Sequence changes in an antibody Fv modelled against a Chloroflexota monooxygenase

The target is an antibiotic biosynthesis monooxygenase from Chloroflexota, possibly one domain of the protein.

Target sequence: MVIAVGSRTVSPGRETEWEALWVQMVELARAQPGFRSARLLRSKEHNGKYTVLSEWESERAWDRYYALPAMQELTRRSFALFTAAPVQEWHVVVSDVRADS

Starting Fv, with heavy chain (HC) and light chain (LC) each numbered sequentially: VH: EVQLQESGPSLVKPSQTLSLTCSVTGDDIEYNFWSWIRKFPGNKLEYMGYILGESTTVYHPSLKSRISITRDTSKNQHYLQLSSVTTEDTATYYCANWLLQYWGEGTLVTVSA VL: DIVLTQSPATLSVTPGDSVSLSCRASQSVSDNLHWYQQKSHESPRLLIKYTDELESGIPSRFSGSGSGTDFTLSINSVETEDFGMYFCQQRDLFPRTFGGGTKLEIK

Modelled complex:
């Protein structure tokens, strides 16, 4: 189980376009073996800054998703929306505590 | 198809800075991870570090004080600088993509007085 | 750093033989272990990614197996173009590290 954590800085006025593009990326991810979950976070403190979280069974599963021709195209389209190079790191879960139901 | 080619001087004197260029075709260097690797005499490979975008660099801890990886997106090139070289830095230097699927041809750099 | 120990250092075989090359990690690398071939005067070539996934364009006589700390590259019926160096590489923990290599040579 691994989590991809990414930072994206979106051009002013292009936020809705980015959010729509991310929905398309997630629709591809939902069909992939090993996909578990994804979240798009918008910073309340820094305009245009987003965090992408996705949970995968393995880095291999994510690499297969990223290599899809459709995903490569969505990735290229998304770069036109950013003002800074995207950052991404892989994380393993060290502690996972849930609220009592 | 992604293609990579290293260039730079083949001979560097001790205490100088080794400087190499990686030229990339078939991909835009701004939006991907790009790596430098070296192979010592005796077939020992060392992953030196990578660059993503303009400001995100990660370096091997043993090289961190001497290494700099930079880029020029207008030329679609990445650069390696390794300062204060010694004869122990004699190696064949490769550039590659993040997953090490596409490698340059490699360039031998000899550090000698 | 994660140390990858490859064995044997040299393996002498006749074309047509089947062989197995070993890579052992000093700690678990999950399935994040990759295999490369390097022939004389060539750049390394990716053979197997993530333990067992054959890279596009690599002959099916190559296969990988293992998990955690113990990994194997197998070549079924070695061909003359297979002679050269073989390296394992881990990507699970930075810095990424390579094994010392196994030389596959003609007997």
């Amino acid at each position: 189980m691994v989590i991809a954590v990414g930072s994206r800085t979106v051009s002013p006025g292009r936020e809705t376009e980015w959010e729509a593009l991310w929905v398309q990326m997630v629709e591809l991810a939902r069909a992939q073996p090993g996909f578990r979950s994804a979240r798009l976070l918008r910073s309340k403190e820094h305009n245009g800054k987003y965090t992408v979280l996705s949970e995968w069974e393995s880095e291999r599963a994510w690499d297969r998703y990223y290599a899809l021709p459709a995903m490569q195209e969505l990735t290229r389209r998304s770069f036109a929306l950013f003002t800074a190079a995207p950052v991404q790191e892989w994380h393993v879960v060290v502690s996972d505590v849930r609220a009592d139901s | 198809e992604v293609q990579l080619q290293e260039s730079g001087p083949s001979l560097v004197k001790p205490s100088q800075t080794l400087s190499l260029t990686c030229s990339v075709t078939g991909d835009d260097i701004e939006y991907n991870f790009w790596s430098w690797i070296r192979k010592f005499p005796g077939n020992k490979l060392e992953y030196m570090g990578y660059i993503l975008g303009e400001s995100t660099t990660v370096y091997h801890p043993s090289l961190k004080s001497r290494i700099s990886i930079t880029r020029d997106t207008s030329k679609n090139q990445h650069y390696l600088q390794l300062s204060s070289v010694t004869t122990e830095d004699t190696a064949t230097y490769y550039c590659a993509n993040w997953l090490l699927q596409y490698w340059g041809e490699g360039t031998l750099v000899t550090v000698s007085a | 750093d994660i140390v990858l120990t490859q064995s044997p250092a040299t393996l002498s075989v006749t074309p047509g033989d089947s062989v197995s090359l070993s890579c052992r990690a000093s700690q678990s690398v999950s399935d994040n272990l990759h295999w490369y071939q390097q022939k004389s005067h060539e750049s390394p070539r990716l053979l197997i990614k993530y333990t067992d996934e054959l890279e596009s364009g690599i002959p099916s006589r190559f296969s990988g197996s293992g998990s955690g700390t113990d990994f194997t590259l197998s070549i079924n019926s070695v061909e003359t173009e297979d002679f050269g160096m073989y390296f394992c590489q881990q990507r699970d923990l930075f810095p990424r590290t390579f094994g010392g290599g196994t030389k596959l040579e003609i007997k």

All structures are predicted, and every statement about binding is computed from their interfaces rather than measured.

Candidate 1. LC Asp52→Ala, in CDR-L2, lowers predicted affinity relative to the starting design, which is the first parent. Neither Fv docks in a reliable orientation, so no contacts can account for the difference. Asp52 stays.

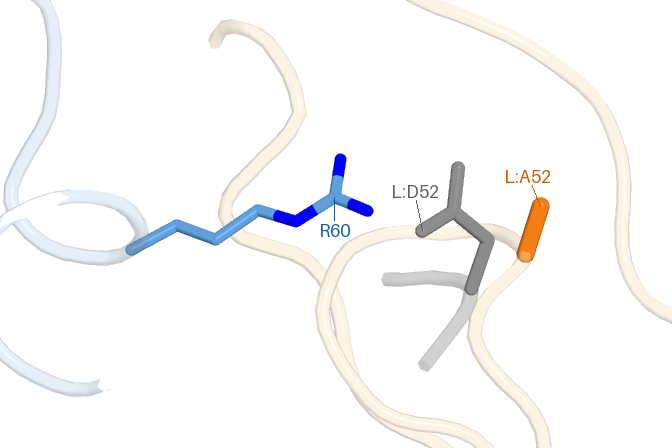
LC Asp52→Ala is shown with target Arg60, with the old side chain gray, the new one orange and target residues blue. Each close-up shows one of several predicted models, with close polar atoms joined by dashes; the discussion ignores those that don't recur across predictions.

Candidate 2. With HC Glu54→Ala, in CDR-H2, predicted affinity rises. The model now settles on a binding orientation, in which Ala54 grazes Ala85 in a target loop. A carboxylate is costly to desolvate against a nonpolar surface, so removing it may let CDR-H2 approach. This candidate becomes the parent.

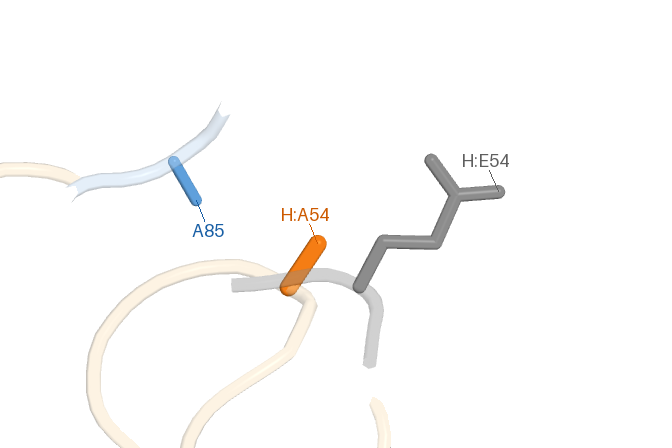
HC Glu54→Ala is shown with target Ala85.

Candidate 3. HC Leu52→Phe + HC Ser55→Ala, both in CDR-H2, make the Fv more likely to bind, by the model. Leu52 has no consistent partner, whereas Phe52 lies against target Phe79, Pro86 and Gln88, where a helix meets a loop and a strand. Ser55 brushes target Ala85 and Val87, and Ala55 only Ala85. The broad aromatic ring plausibly covers this patch better, outweighing a lost salt bridge between LC Arg91 and target Asp63, but neither change is tested alone. Both are carried forward.

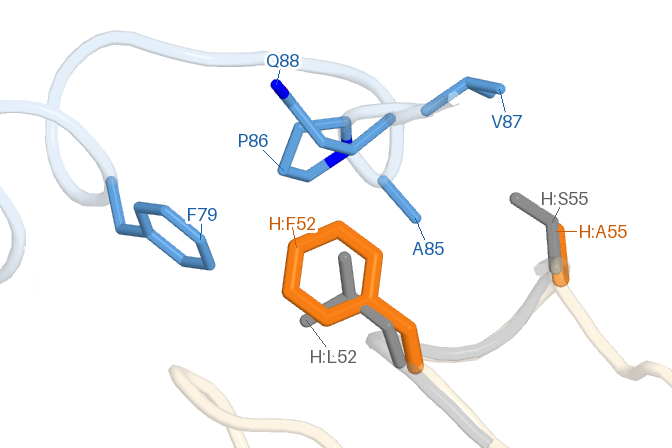
HC Leu52→Phe + HC Ser55→Ala are shown with target Phe79, Ala85, Pro86, Val87 and Gln88.

Candidate 4. HC Leu99→Ile, in CDR-H3, leaves predicted affinity about level. Leu99 rests against Asp63 on a target helix, and the β-branched isoleucine makes lighter contact, while LC Arg91 regains its salt bridge to that aspartate. These effects may offset each other. The parent is retained.

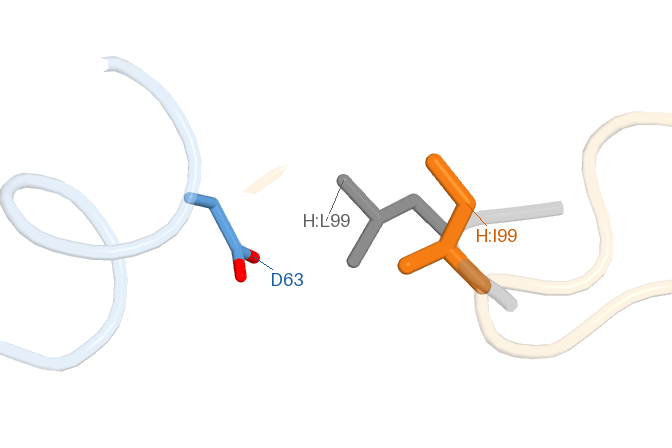
HC Leu99→Ile is shown with target Asp63.

Candidate 5. For LC Asp31→Tyr + LC Tyr50→Asp, predicted affinity falls sharply. In the parent, Asp31 of CDR-L1 forms a salt bridge with target Arg60. Tyr50 of CDR-L2 lies against target Arg60 and Asp63, hydrogen bonding to the former through its main chain and also to the latter. The candidate has no dependable docked position. Losing an ion pair and replacing the ring with an acid near Asp63 could each be responsible. Neither change is kept.

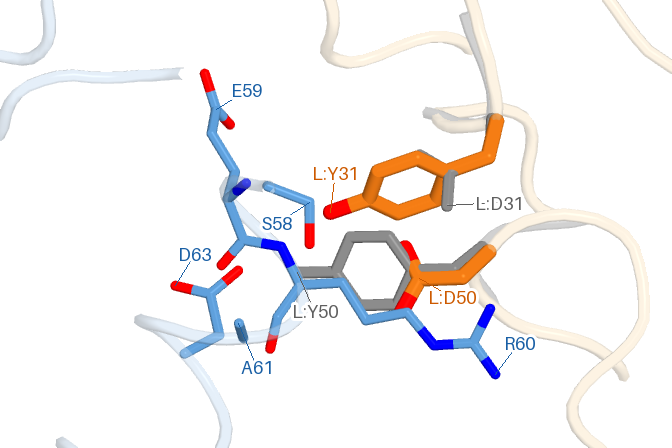
LC Asp31→Tyr + LC Tyr50→Asp are overlaid on the parent's pose, with target Glu59, Arg60 and Asp63 among the residues drawn.

Candidate 6. LC Asn32→Lys, in CDR-L1, makes binding far less likely, by the model. Asn32 hydrogen bonds to target Glu59, and with lysine the Fv can no longer be placed with confidence. Although lysine could in principle pair with the glutamate, it may be too long for the space, or its charge may be unwelcome near target Arg60. Asn32 remains.

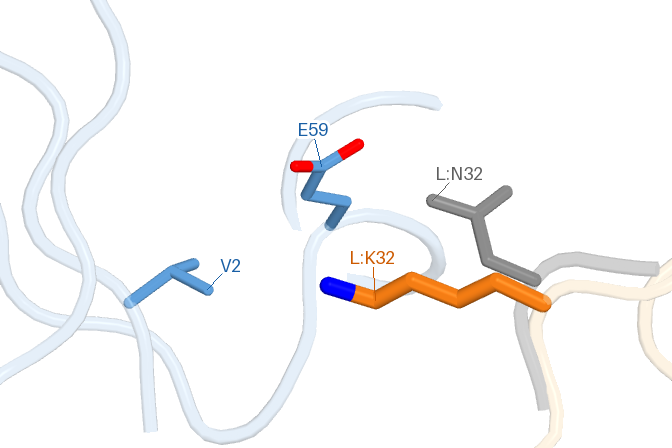
LC Asn32→Lys is overlaid on the parent's pose with target Val2 and Glu59.

Candidate 7. After HC Phe52→Tyr, predicted affinity is essentially unchanged. The close packing of Phe52 on target Phe79, Pro86 and Gln88 gives way to glancing contacts with the same residues and with target Tyr66. The hydroxyl appears to be tolerated without adding anything useful, and the parent keeps Phe52.

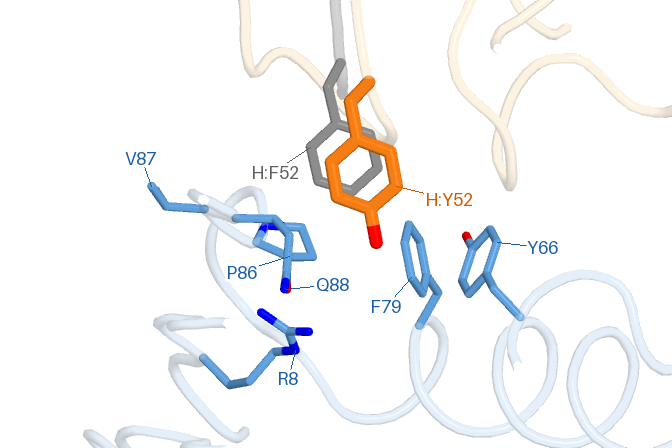
HC Phe52→Tyr is shown with target residues including Tyr66, Phe79, Pro86 and Gln88.

Candidate 8. LC Asp52→Gly has no appreciable effect on predicted affinity. The salt bridge from Asp52 to target Arg60 disappears, as does the main-chain hydrogen bond from LC Tyr50 to that arginine. Other light-chain contacts to Arg60 may make these dispensable here, although alanine at this position fared worse in the starting design. The parent stands.

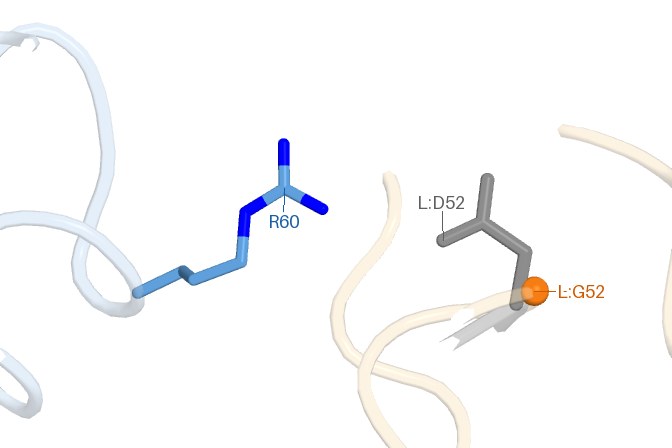
LC Asp52→Gly is shown with target Arg60.

Candidate 9. Predicted affinity increases with HC Tyr31→Ile, in CDR-H1. Both residues hydrogen bond through the main chain to target Tyr66 and pack against target Arg76 and Phe79, but isoleucine also engages Gln72 and Thr75 on the same helix. In addition, HC Phe33 comes to rest on target Tyr66, and HC Thr56 hydrogen bonds to the backbone of target Pro86. The compact, branched side chain probably fits the helix face better and lets its neighbours settle closer. Ile31 enters the parent.

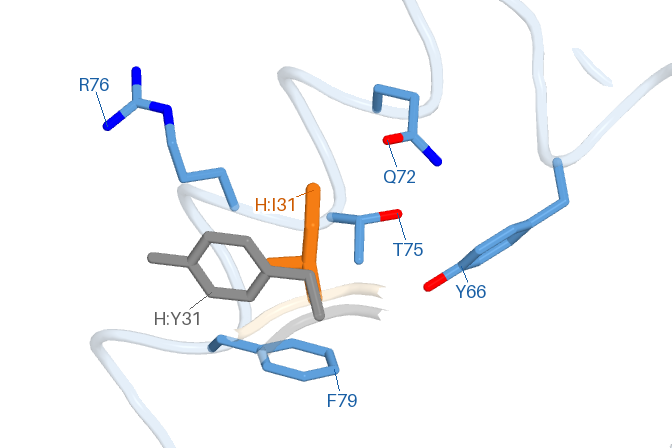
HC Tyr31→Ile is shown with target Tyr66, Gln72, Thr75, Arg76 and Phe79.

Candidate 10. HC Ile31→Glu + HC Thr56→Arg + LC Asn32→His cause a large decrease in predicted affinity. In the parent, these positions supply the packing along the target's Gln72–Phe79 helix, the hydrogen bond to the target's Pro86 backbone and the hydrogen bond to target Glu59, respectively. No reliable complex emerges for the candidate. Placing a charge in the nonpolar site of Ile31 is one plausible cause, but the changes cannot be separated. All are discarded.

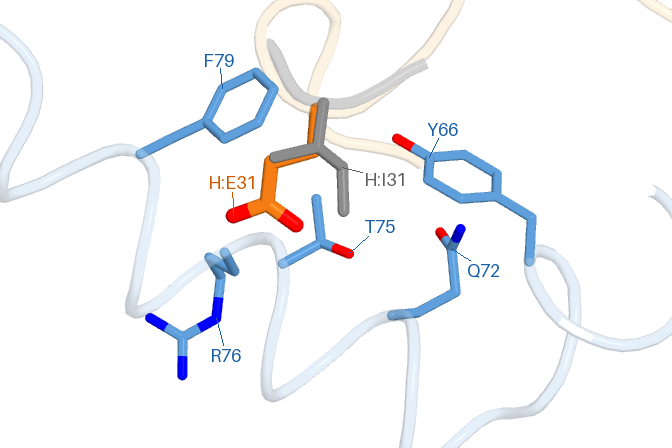
HC Ile31→Glu is overlaid on the parent's pose with target Tyr66, Gln72, Thr75, Arg76 and Phe79.

Candidate 11. With HC Phe52→Tyr + HC Gly53→Phe + HC Leu99→Phe, predicted affinity decreases. Gly53 only skims target Phe79, whereas Phe53 takes over the Phe79, Pro86 and Gln88 patch from residue 52. Tyr52 is left against target Gln88, hydrogen bonding to its backbone, and Phe99 packs on target Asp63 as leucine does. Despite new packing elsewhere, HC Phe33 loses target Tyr66 and Gln88, which suggests that the added bulk displaces a useful contact. Tyr52 alone was neutral, so suspicion falls on the phenylalanines or the combination. The parent is unchanged.

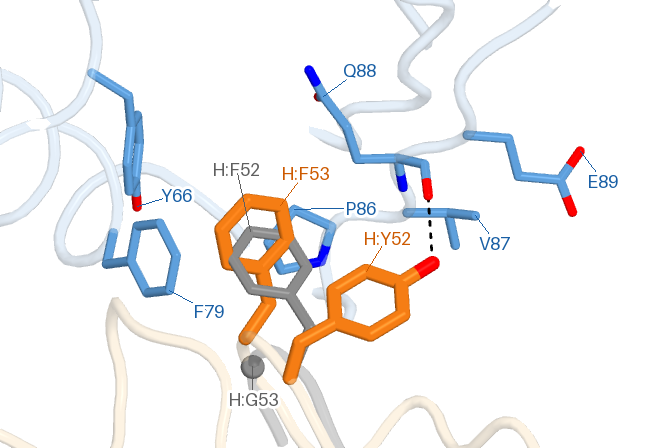
HC Phe52→Tyr + HC Gly53→Phe are shown with target residues including Tyr66, Phe79, Pro86 and Gln88.

Candidate 12. The Fv carrying HC Tyr50→Lys, in CDR-H2, is less likely to bind, by the model. Tyr50 lightly touches Gln88 and Trp90 on the target strand, while lysine finds no stable partner. HC Trp98 shifts from target Trp90 to Tyr66, HC Phe33 loses Tyr66, and the hydrogen bond from LC Asn32 to target Glu59 breaks. The tyrosine may therefore matter mainly as a support for neighbouring aromatic side chains. It is retained.

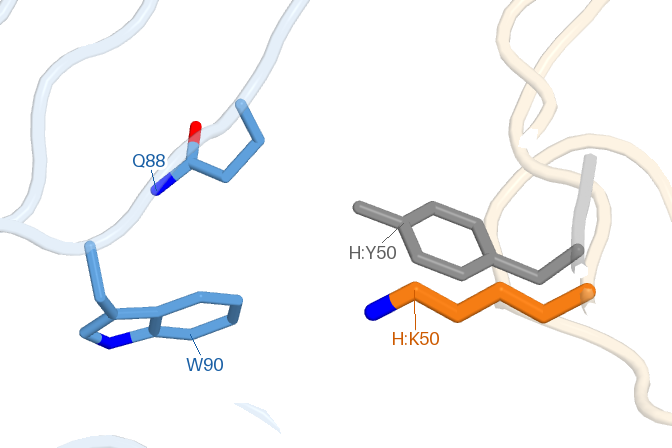
HC Tyr50→Lys is shown with target Gln88 and Trp90.

Candidate 13. HC Leu99→Val + LC Asn32→Phe produce a steep fall in predicted affinity. The shorter valine scarcely reaches target Asp63, and Phe32 replaces the hydrogen bond to target Glu59 with packing. LC Arg91 gains a salt bridge to Glu59, and LC Asp92 no longer sits close to that like charge, so the contacts do not readily explain the size of the loss. Every larger replacement for Asn32 has accompanied a large decline, hinting at limited room, though only lysine was tested alone. Both changes are dropped.

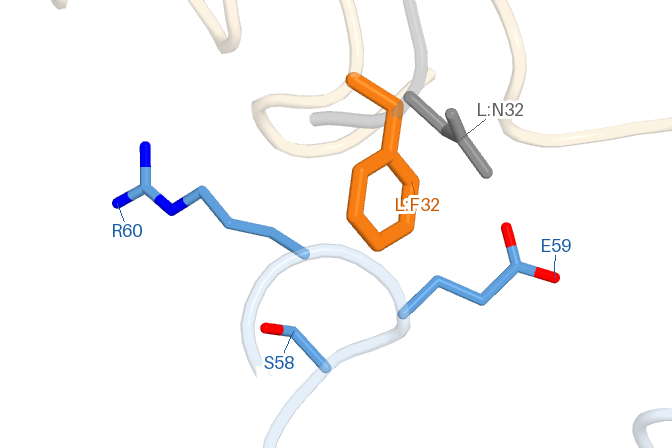
LC Asn32→Phe is shown with target Ser58, Glu59 and Arg60.

Candidate 14. HC Gly53→Ser raises predicted affinity. In place of glycine's faint contact with target Phe79, serine hydrogen bonds to the backbone of target Pro86. HC Phe52 loses its packing on that proline, but HC Glu30 now packs on target Phe79 and HC Ala55 on target Ala85. A small polar side chain seems able to reach the exposed backbone without the crowding suspected for phenylalanine. This candidate is the new parent.

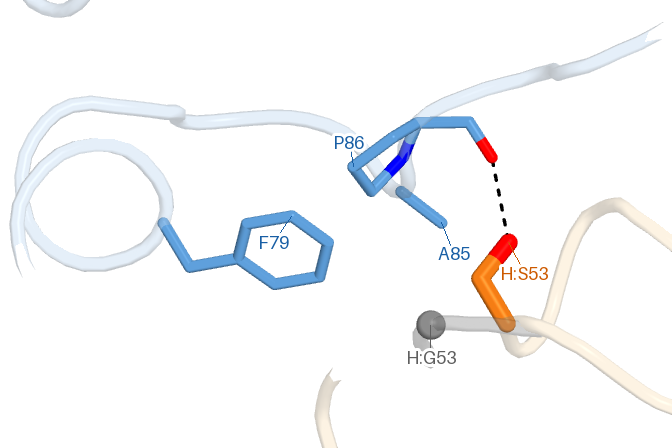
HC Gly53→Ser is shown with target Phe79, Ala85 and Pro86.

Candidate 15. Given HC Ala55→Met + HC Leu99→Ile + HC Leu100→Gly, predicted affinity rises. Met55 packs on target Ala85 and Ile99 on target Asp63, as their predecessors do, and neither residue at CDR-H3 position 100 has a steady target contact. Elsewhere, HC Phe33 takes over target Trp62 from HC Trp98, HC Phe52 and Ser53 pack on target Pro86, and LC Asn32 loses its hydrogen bond to target Glu59. The gain may come from a subtle reseating of the loops, but no single change can be credited, and Ile99 alone was neutral in an earlier parent. All three are kept.

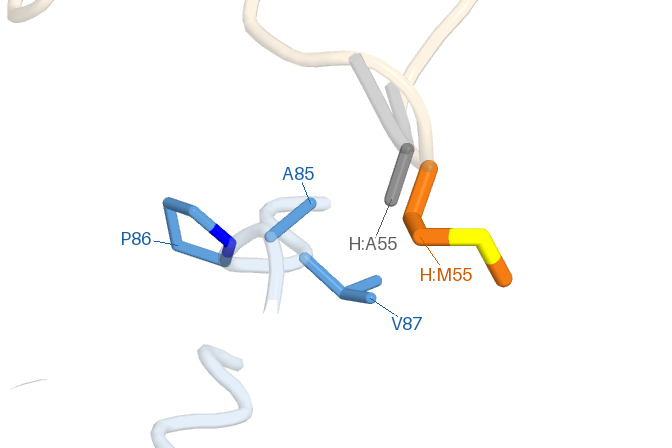
HC Ala55→Met is shown with target Ala85, Pro86 and Val87.

Candidate 15 is the best design overall, with a confidently modelled interface and a far higher predicted affinity than the starting Fv. It differs from the start by HC Tyr31→Ile + Leu52→Phe + Gly53→Ser + Glu54→Ala + Ser55→Met + Leu99→Ile + Leu100→Gly, and its light chain is unaltered.

Final Fv: VH: EVQLQESGPSLVKPSQTLSLTCSVTGDDIEINFWSWIRKFPGNKLEYMGYIFSAMTTVYHPSLKSRISITRDTSKNQHYLQLSSVTTEDTATYYCANWIGQYWGEGTLVTVSA VL: DIVLTQSPATLSVTPGDSVSLSCRASQSVSDNLHWYQQKSHESPRLLIKYTDELESGIPSRFSGSGSGTDFTLSINSVETEDFGMYFCQQRDLFPRTFGGGTKLEIK

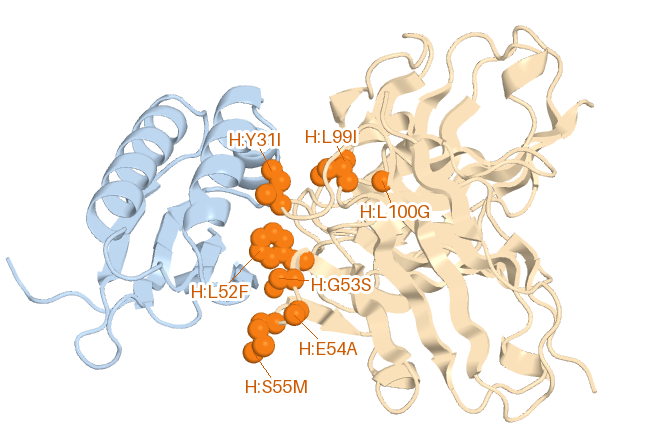
The whole final complex is shown with the target pale blue, the Fv pale orange and side chains that differ from the start as orange spheres.

Against this target, the predictions favor a heavy chain that covers the nonpolar surface between the helices and the strand. They prefer a compact hydrophobic residue at HC 31 against the target's Gln72–Phe79 helix, and an aromatic ring at HC 52 over target Phe79, Pro86 and Gln88. HC Phe33 and Trp98 pack on the target's aromatic residues, apparently supported by HC Tyr50. Small hydroxyl side chains at HC 53 and 56 hydrogen bond to the target backbone, uncharged residues at HC 54 and 55 suit the Ala85 loop, and leucine or isoleucine serves at HC 99.

At the charged part of the site, the predictions favor keeping the existing partners. LC Asp31, Asp52 and Glu53 pair with target Arg60, Glu53 also reaches target Arg64, and HC Asp28 pairs with target Arg76, although Asp52 can give way to glycine. LC Tyr50 and Arg91 hold target Asp63. LC 32 is best left as asparagine, probably more for its size than for its hydrogen bond, which the final design lacks. The model disfavors glutamate at HC 54 and lysine at HC 50 or LC 32. On the weaker evidence of combined changes, it also disfavors a charge at HC 31, a bulky ring at HC 53 and replacing LC Asp31 and Tyr50 together.